The target is a bacterial Pleckstrin homology domain-containing protein from Lentilactobacillus.

Target sequence: MNHVSFQDGNLIVEPEGLDKVWAFKAKLTIPVNHIRSLTVASKGQLKADGYWQHLQLRAGGLGLPNKKAGNFMDGTTESFVNISGKDDILFATLQNDHYDYLFLTVRNPAKLMSQCQRLTKMAD

Starting nanobody, numbered sequentially rather than by an antibody scheme: QVQLVESGGGLVQAEGSLRLSCLVSGDSISDYIVGWYRQAPGKQREFVARIENPRKIDYADSVRGRFTISKDNSKKTLYLQMGSLQPEDTAVYYCRLEFLQTYWGQGTQVTVSS

Structure prediction before any mutation:
């Protein structure tokens, strides 16, 4: 599980508890202008959309059927992953960032989506 | 009022080729993640190909090596070159643009006969 918030034009991701250990990261800071899209989707939807296929190799962390944490790669992309259970996933595509994708379990993904949309509506 | 219009679908014999086009109006396409999806009758819409930037192009495993996605930013057009077509490729093909929100076209039918 992650605590996720928007602060000062950044998306702040803080893995909770032992997830910090498995993800090798206490805090991830992503400028909002690096976010190309942010959605809430099931694992099945991310597979159908061709995004799940990027999680080929784990560069550290944990990879169990109902728990994935750490950096995942497919040879051309890198993803920050911290998901657990069968809950819907907060999924981001990024630009100009070390990570290409974020896959996160969060408590209230709908609230974060609304905040992101308001903050990034300048795409026009 | 971004609008997407697909064209180039039709009936083709197995092992044949088609080129689909997607004309975008109402915005430039250079900042969008652009892609093609398809939906066969009774199935979930599935990913076919995607361009995120020139060096980041993805294909579904079922089409890799047979299909080629490309775009022309000046013509605001996305393309899908489909080769070595099989009856299993029969579907309605949709173009998709993604930047903070998602836009879909209305689709173009591709039918591959054996």
């Amino acid at each position: 599980m992650n605590h996720v918030s928007f602060q000062d034009g950044n998306l702040i991701v803080e893995p909770e508890g032992l997830d910090k250990v498995w993800a090798f990261k206490a805090k991830l800071t992503i400028p909002v202008n690096h976010i190309r899209s942010l959605t809430v989707a099931s694992k099945g939807q991310l597979k159908a959309d061709g995004y799940w296929q990027h999680l080929q190799l784990r560069a550290g962390g944990l990879g169990l059927p109902n728990k994935k944490a750490g950096n995942f790669m497919d040879g051309t992309t890198e993803s920050f992953v911290n998901i657990s259970g069968k809950d819907d996933i907060l999924f981001a595509t990024l630009q100009n960032d070390h990570y290409d994708y974020l896959f996160l379990t969060v408590r209230n993904p709908a609230k974060l989506m609304s905040q992101c949309q308001r903050l990034t509506k300048m795409a026009d | 009022q971004v609008q997407l219009v697909e064209s180039g679908g039709g009936l083709v014999q197995a092992e044949g080729s088609l080129r689909l086009s997607c004309l975008v109006s109402g915005d430039s396409i250079s900042d969008y993640i652009v892609g093609w999806y398809r939906q066969a009758p009774g199935k979930q819409r599935e990913f076919v190909a995607r361009i995120e930037n020139p060096r980041k192009i993805d294909y579904a495993d079922s089409v890799r090596g047979r299909f080629t996605i490309s775009k022309d930013n000046s013509k605001k057009t996305l393309y899908l070159q489909m080769g070595s077509l099989q009856p299993e490729d029969t579907a309605v093909y949709y173009c998709r643009l993604e930047f903070l929100q998602t836009y879909w076209g209305q689709g173009t039918q591709v039918t591959v006969s054996s």

All structures and binding outcomes here are computational predictions, and none has been measured.

## Round 1: positions 31 and 102

With Asp31Tyr/Thr102Asn, the modelled interface improves, and the pair becomes the baseline. In CDR1, residue 31 hydrogen-bonds through its backbone to the target's Arg36 both before and after. In CDR3, Asn102 only grazes the target's Thr39, where threonine had no consistent contact. Nearby, the binder's Glu98 and Phe99 gain packing against the target's Tyr51 and Met122, respectively. That packing may contribute, but neither mutation can be credited alone.

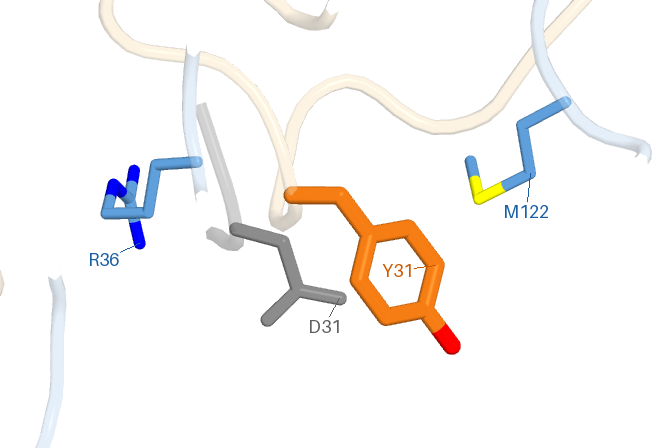
Asp31Tyr near the target's Arg36 and Met122, with the old side chain gray, the new one orange and target residues blue. Each close-up shows one of several predicted models, with close polar atoms joined by dashes; the text goes by what most predictions agree on, which may be fewer bonds.

## Round 2: positions 31 and 96

Tyr31Phe/Arg96Ser makes the modelled interface deteriorate sharply, and the baseline stays. The variant has no reliable predicted pose. Phenylalanine removes only a hydroxyl from a CDR1 residue that bonded through its backbone, whereas serine cannot replace the salt bridge from CDR3's Arg96 to the target's Asp49. The lost charge pair is the likelier cause, though it is not tested separately.

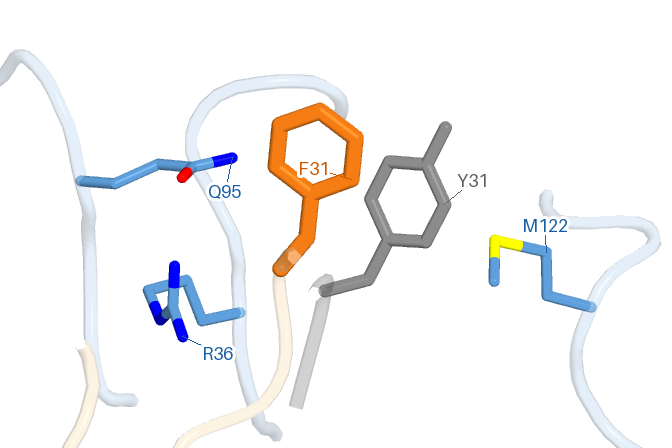
Tyr31Phe laid onto the earlier pose, with the target's Arg36, Gln95 and Met122.

## Round 3: positions 58 and 100

Asp58Tyr/Leu100Phe improves the modelled interface, and both mutations carry forward. In CDR2, Tyr58 rests against the target's His54 and Thr77, where aspartate only brushed His54. In CDR3, Phe100 keeps leucine's contacts with the target's helical Cys116 and Thr120, trades Ser37 for Leu38 and reaches Gln117. The neighboring Phe99 leaves the target's Met122 and gains a backbone hydrogen bond to Ser37. Both new rings plausibly help by covering more surface.

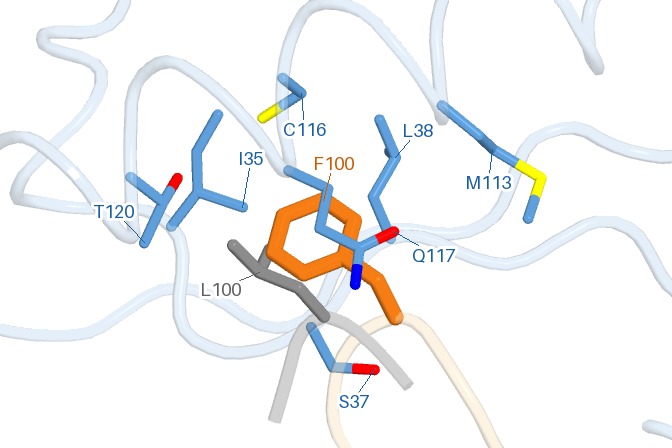
Leu100Phe among the target's Leu38, Cys116, Gln117 and Thr120.

## Round 4: positions 99 and 100

The mutations Phe99Leu/Phe100Tyr cause the modelled interface to deteriorate and are dropped. Phe99 lay against the target's Arg36 and Thr120 and bonded to Ser37, while Leu99 only skims the strand from Arg36 to Thr39. Tyr100 preserves phenylalanine's packing and adds a hydrogen bond to the target's Thr120. The looser fit at 99 may be responsible, although a cost from the added hydroxyl cannot be excluded.

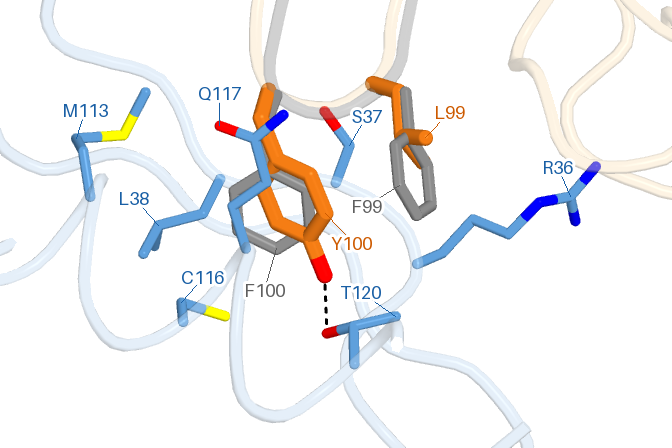
Phe99Leu/Phe100Tyr beside the target's Arg36, Ser37, Leu38 and Thr120.

## Round 5: positions 58 and 100

Tyr58Asn/Phe100Leu leaves the modelled interface about the same, so the baseline holds. Asn58 loses the target's Thr77 and scarcely meets His54, and Leu100 retains only Cys116 and Thr120. The contacts do not explain why shedding both rings costs so little, which cautions against reading round 3 as a simple reward for bulk.

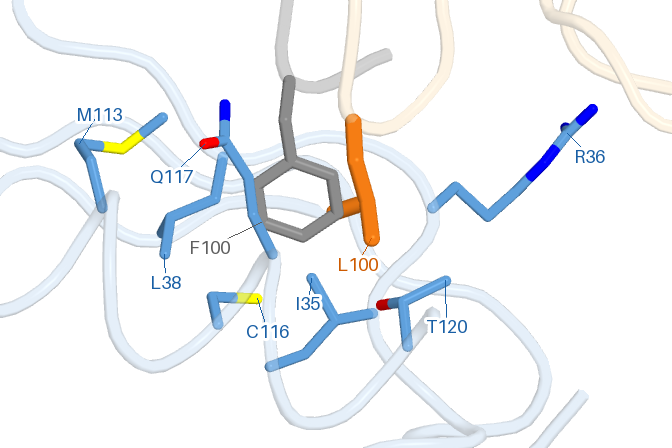
Phe100Leu with the target's Leu38, Cys116, Gln117 and Thr120.

## Round 6: position 99

With Phe99Arg, the modelled interface improves greatly, giving a new baseline. Arginine gives up the ring's contacts with the target's Arg36, Ser37 and Thr120. It instead forms a salt bridge with Asp124, the target's last residue, and a backbone-to-backbone hydrogen bond with Leu38. The binder's Ser30 also gains a backbone bond to the target's Arg36, although framework Lys71 now sits near that like charge. This lone mutation earns the credit, probably because its long, positive side chain reaches the acid while its backbone pairs with the strand.

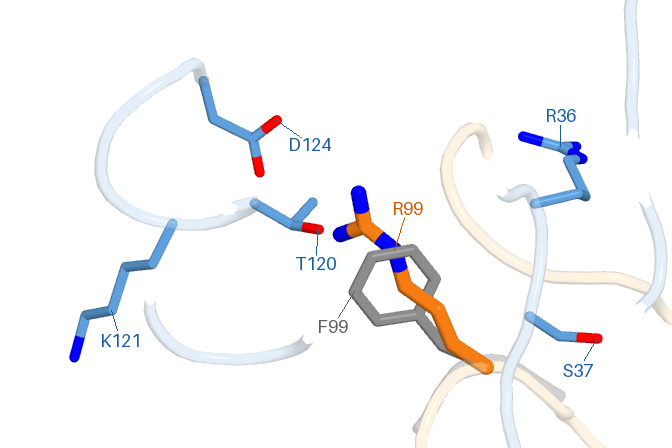
Phe99Arg with the target's Arg36, Ser37, Thr120 and Asp124.

## Round 7: positions 99 and 100

Under Arg99Lys/Phe100Thr, the modelled interface deteriorates severely, and Arg99 and Phe100 remain. Lysine keeps the salt bridge to the target's Asp124 but loses the backbone bond to Leu38. Of phenylalanine's partners, the small, polar Thr100 holds only Gln117. The binder's Ser30 and Arg50 also lose their bonds to the target's Arg36 and Tyr101. Either mutation could be responsible, but the salt bridge alone does not rescue this pair.

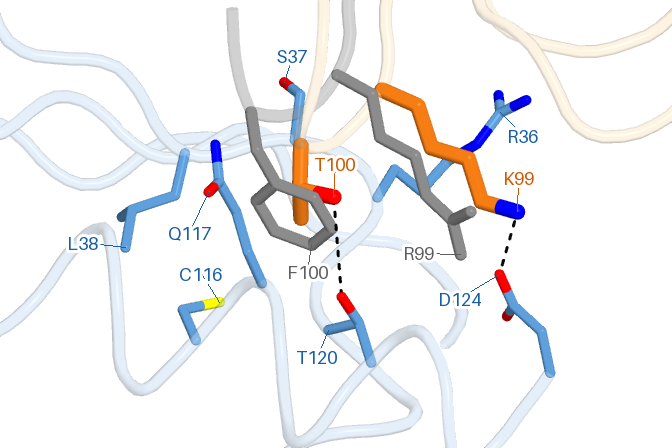
Arg99Lys/Phe100Thr near the target's Leu38, Cys116, Gln117 and Asp124.

## Round 8: position 99

Arg99Gln brings a large deterioration in the modelled interface and is not kept. Glutamine preserves the backbone bond to the target's Leu38 but, being neutral, cannot form the salt bridge to Asp124. Farther away, the binder's Tyr31 loses its bond to Arg36, and its Arg50 exchanges bonds to the target's His54 and Tyr101 for one to Tyr51. Backbone pairing alone therefore seems insufficient, and the charge appears to matter.

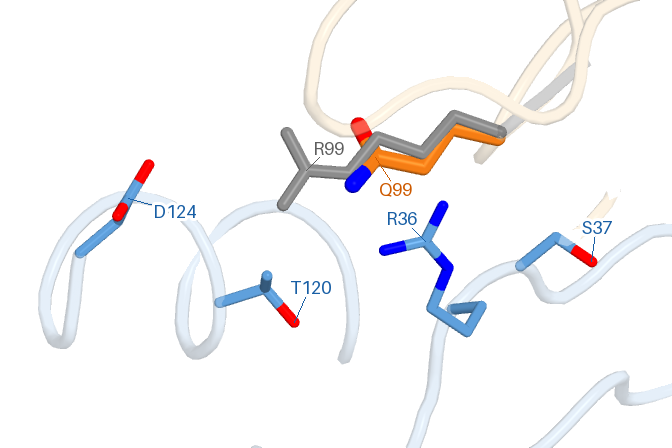
Arg99Gln with the target's Arg36, Ser37 and Asp124.

## Round 9: positions 58 and 101

After Tyr58Phe/Gln101Tyr, the modelled interface is essentially unchanged, as is the baseline. Phe58 covers the target's His54 and Thr77 as tyrosine did, suggesting the hydroxyl is dispensable. In CDR3, the binder's Gln101 only grazed the target's Thr39, while its replacement leans on Met113, as Phe100 now does too. This extra hydrophobic contact brings no evident predicted benefit.

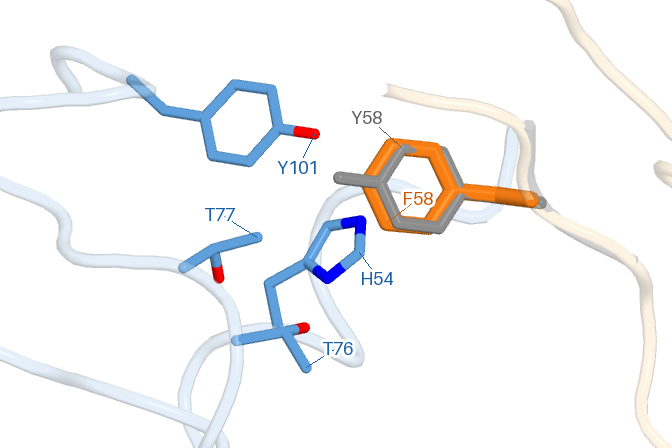
Tyr58Phe beside the target's His54 and Thr77.

## Round 10: positions 33 and 99

The modelled interface deteriorates with Ile33Val/Arg99Asn, and the pair is set aside. In CDR1, the shorter valine loosens isoleucine's packing against the target's Arg36 and Thr93. Asn99 keeps the backbone bond to the target's Leu38 but forfeits the Asp124 salt bridge. The binder's Ser30 and Tyr32 lose their bonds to Arg36, while Tyr31 gains side-chain contact with it. That may partly compensate, since the decline is smaller than with glutamine at 99.

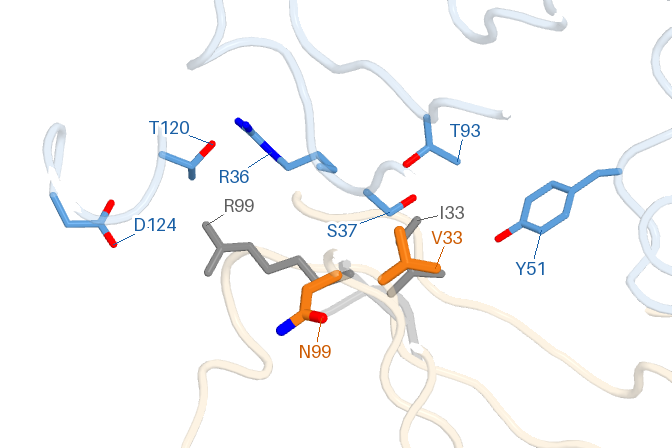
Ile33Val/Arg99Asn with the target's Arg36, Thr93 and Asp124.

## Round 11: positions 52 and 98

Glu52Tyr/Glu98Tyr sends the modelled interface into a steep deterioration, and neither is retained. In CDR2, Tyr52 still contacts the target's Thr93 and bonds to its Tyr101, but packs against Arg36 instead of making a backbone bond to it. In CDR3, Tyr98 keeps glutamate's contacts with the target's Tyr51 and adds Ser37. Meanwhile, binder residues 30 to 32 all lose their bonds to Arg36, and Lys56 comes near that positive charge. Replacing both acids with bulky rings may disturb the fit and charge balance around the arginine.

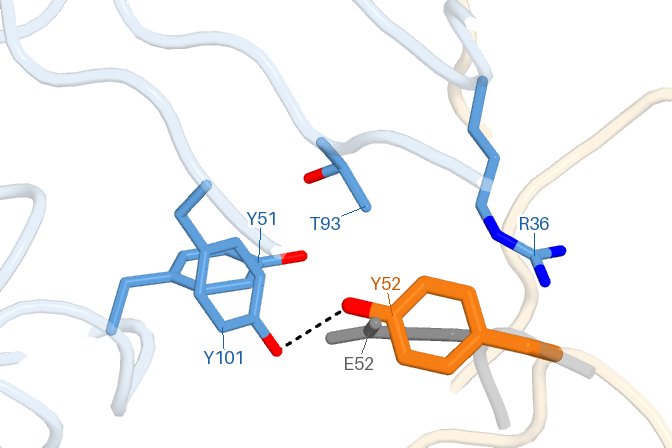
Glu52Tyr among the target's Arg36, Tyr51, Thr93 and Tyr101.

## Round 12: positions 33 and 56

With Ile33Thr/Lys56His, the modelled interface deteriorates heavily, leaving the baseline in place. Thr33 loses isoleucine's packing on the target's Arg36 and Thr93, making only glancing contact with Arg36 and Tyr51. In CDR2, His56 finds no stable partner, whereas lysine formed a salt bridge with the target's Asp100. Binder residues 30 to 32 again release Arg36. Isoleucine may help seat CDR1, though the lost salt bridge could matter as much.

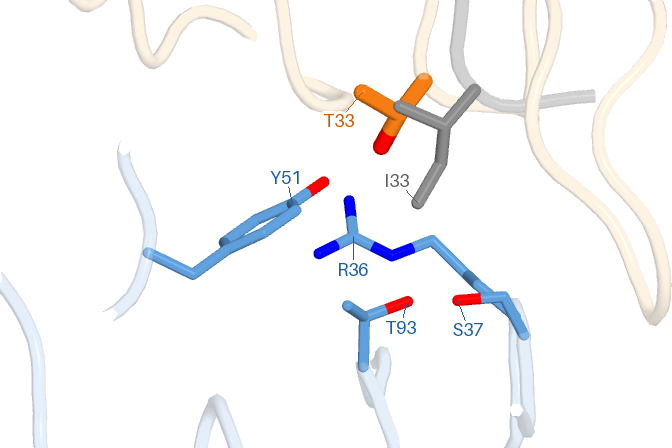
Ile33Thr near the target's Arg36, Tyr51 and Thr93.

## Round 13: positions 52 and 100

For Glu52Ala/Phe100Leu, the modelled interface deteriorates substantially, and the variant is discarded. Alanine loses glutamate's contacts with the target's Thr93 and Tyr101 and only brushes Arg36. Leu100 retreats to the target's Cys116 and Thr120. The binder's Tyr31 gains contacts with the target's Asn33, Arg36 and Gln95, but Ser30 and Tyr32 lose their Arg36 bonds. Because Leu100 was tolerated in round 5, on an earlier baseline, the loss of Glu52 is the stronger suspect.

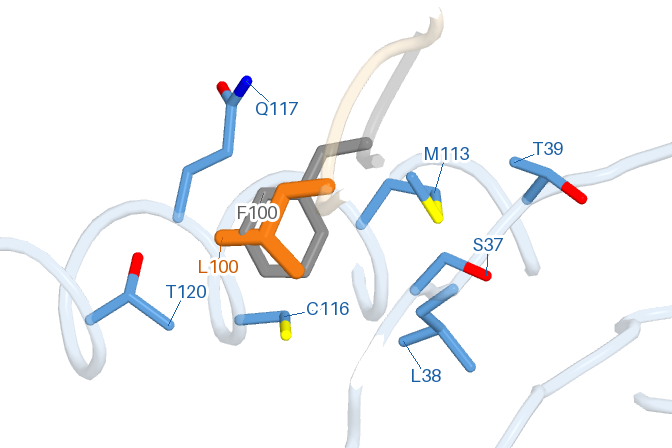
Phe100Leu beside the target's Leu38, Cys116, Gln117 and Thr120.

## Round 14: positions 30 and 99

Ser30Gln/Arg99Leu produces a major deterioration of the modelled interface and goes no further. In CDR1, Gln30 loses serine's backbone bond to the target's Arg36 and gains nothing lasting. Leu99 rests on Arg36, abandoning both Leu38 and Asp124. The result fits a preference for arginine at 99, although the mutation at 30 may share the blame.

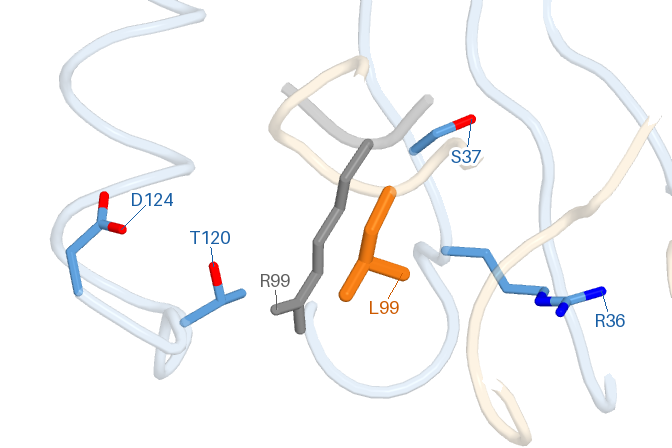
Arg99Leu with the target's Arg36, Ser37 and Asp124.

## Round 15: position 32

On its own, Tyr32Asp makes the modelled interface deteriorate sharply, so tyrosine stays. An acid near the target's Arg36 might seem attractive, but Asp32 hardly reaches it and loses tyrosine's backbone bond. The binder's Ser30 also releases Arg36, and Arg50 switches from the target's His54 and Tyr101 to Tyr51. The ring may support the CDR1 shape that presents its backbone to the arginine.

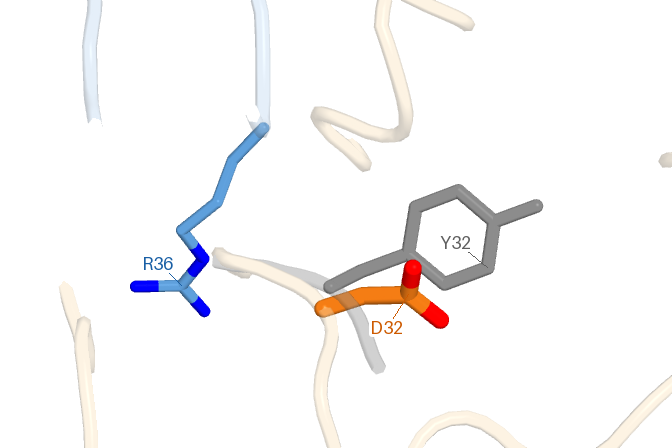
Tyr32Asp and the target's Arg36, with the old binder laid onto the new pose.

## Round 16: position 58

Tyr58Val leaves the modelled interface roughly level, and the baseline keeps tyrosine. Valine loses the packing against the target's His54 and Thr77. The binder's Arg50 trades its bonds to the target's Gly50, His54 and Tyr101 for one to Tyr51, while Lys56 picks up Tyr101. Position 58 therefore looks permissive, and this shift of Arg50 need not be harmful in itself.

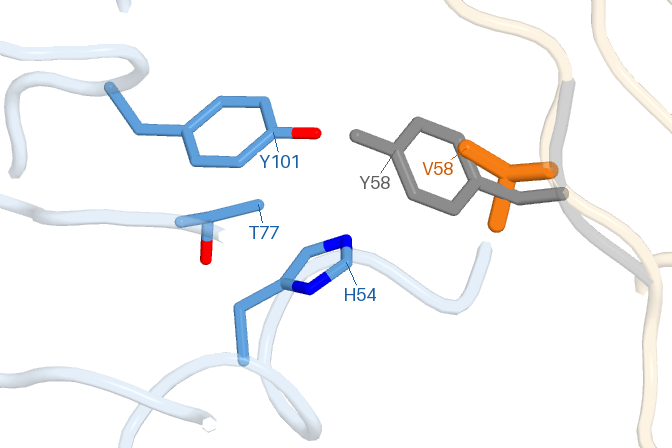
Tyr58Val with the target's His54, Thr77 and Tyr101.

## Round 17: positions 50 and 98

With Arg50Lys/Glu98Tyr, the modelled interface deteriorates greatly, and the baseline stands. In CDR2, Lys50 still packs against the target's Tyr51, but a bond to the Asp49 backbone replaces arginine's bonds to Gly50, His54 and Tyr101. Tyr98 keeps its hold on Tyr51 and spreads onto the target's Ser37 and Thr39, while the binder's Tyr31 releases Arg36. Lysine's narrower bonding capacity may hurt. So may Tyr98, which also featured in round 11, but neither is isolated.

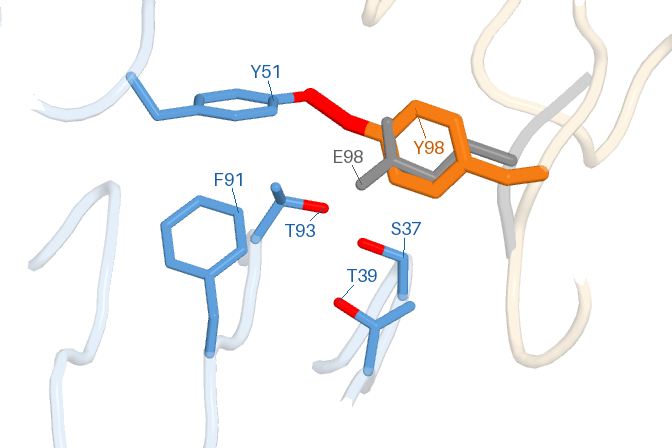
Glu98Tyr among the target's Ser37, Thr39 and Tyr51.

## What the predictions favor

The best design is the round 6 baseline, carrying Asp31Tyr/Asp58Tyr/Phe99Arg/Leu100Phe/Thr102Asn. Its modelled interface is confident and greatly improved over the start.

Final sequence: QVQLVESGGGLVQAEGSLRLSCLVSGDSISYYIVGWYRQAPGKQREFVARIENPRKIYYADSVRGRFTISKDNSKKTLYLQMGSLQPEDTAVYYCRLERFQNYWGQGTQVTVSS

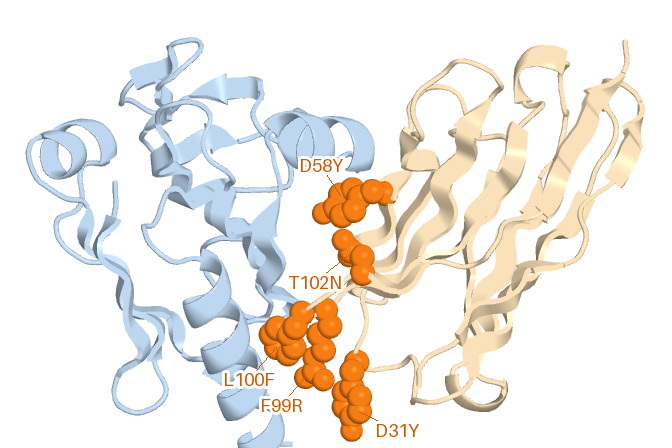
The final complex, with the target pale blue, the binder pale orange and side chains that differ from the start as orange spheres.

The predictions most clearly favor arginine at binder position 99, pairing with the target's Asp124 while its backbone bonds to Leu38. They also favor Tyr32 over aspartate, within a CDR1 whose residues 30 to 32 offer their backbone to the target's Arg36.

Paired mutations give less certain support for hydrophobic Ile33 against the target's Arg36 and Thr93, acidic Glu52 at its Tyr101, and Arg50 and Glu98 around its Tyr51. The same holds for the positive Arg96 and Lys56, facing the target's Asp49 and Asp100. Position 100 appears to want a sizeable hydrophobic side chain against the target's Cys116 and Thr120. Framework Tyr37 and Phe47 contact the target's Ala48 to Gly50 stretch but remain untested.

Position 58 tolerates varied side chains, and 101 appears to accept tyrosine. The predictions argue against neutralizing 99, removing the other salt bridges, shrinking 33 or replacing the glutamates at 52 and 98 with rings. Extra packing seems a poor trade when it loosens the backbone bonds around the target's Arg36.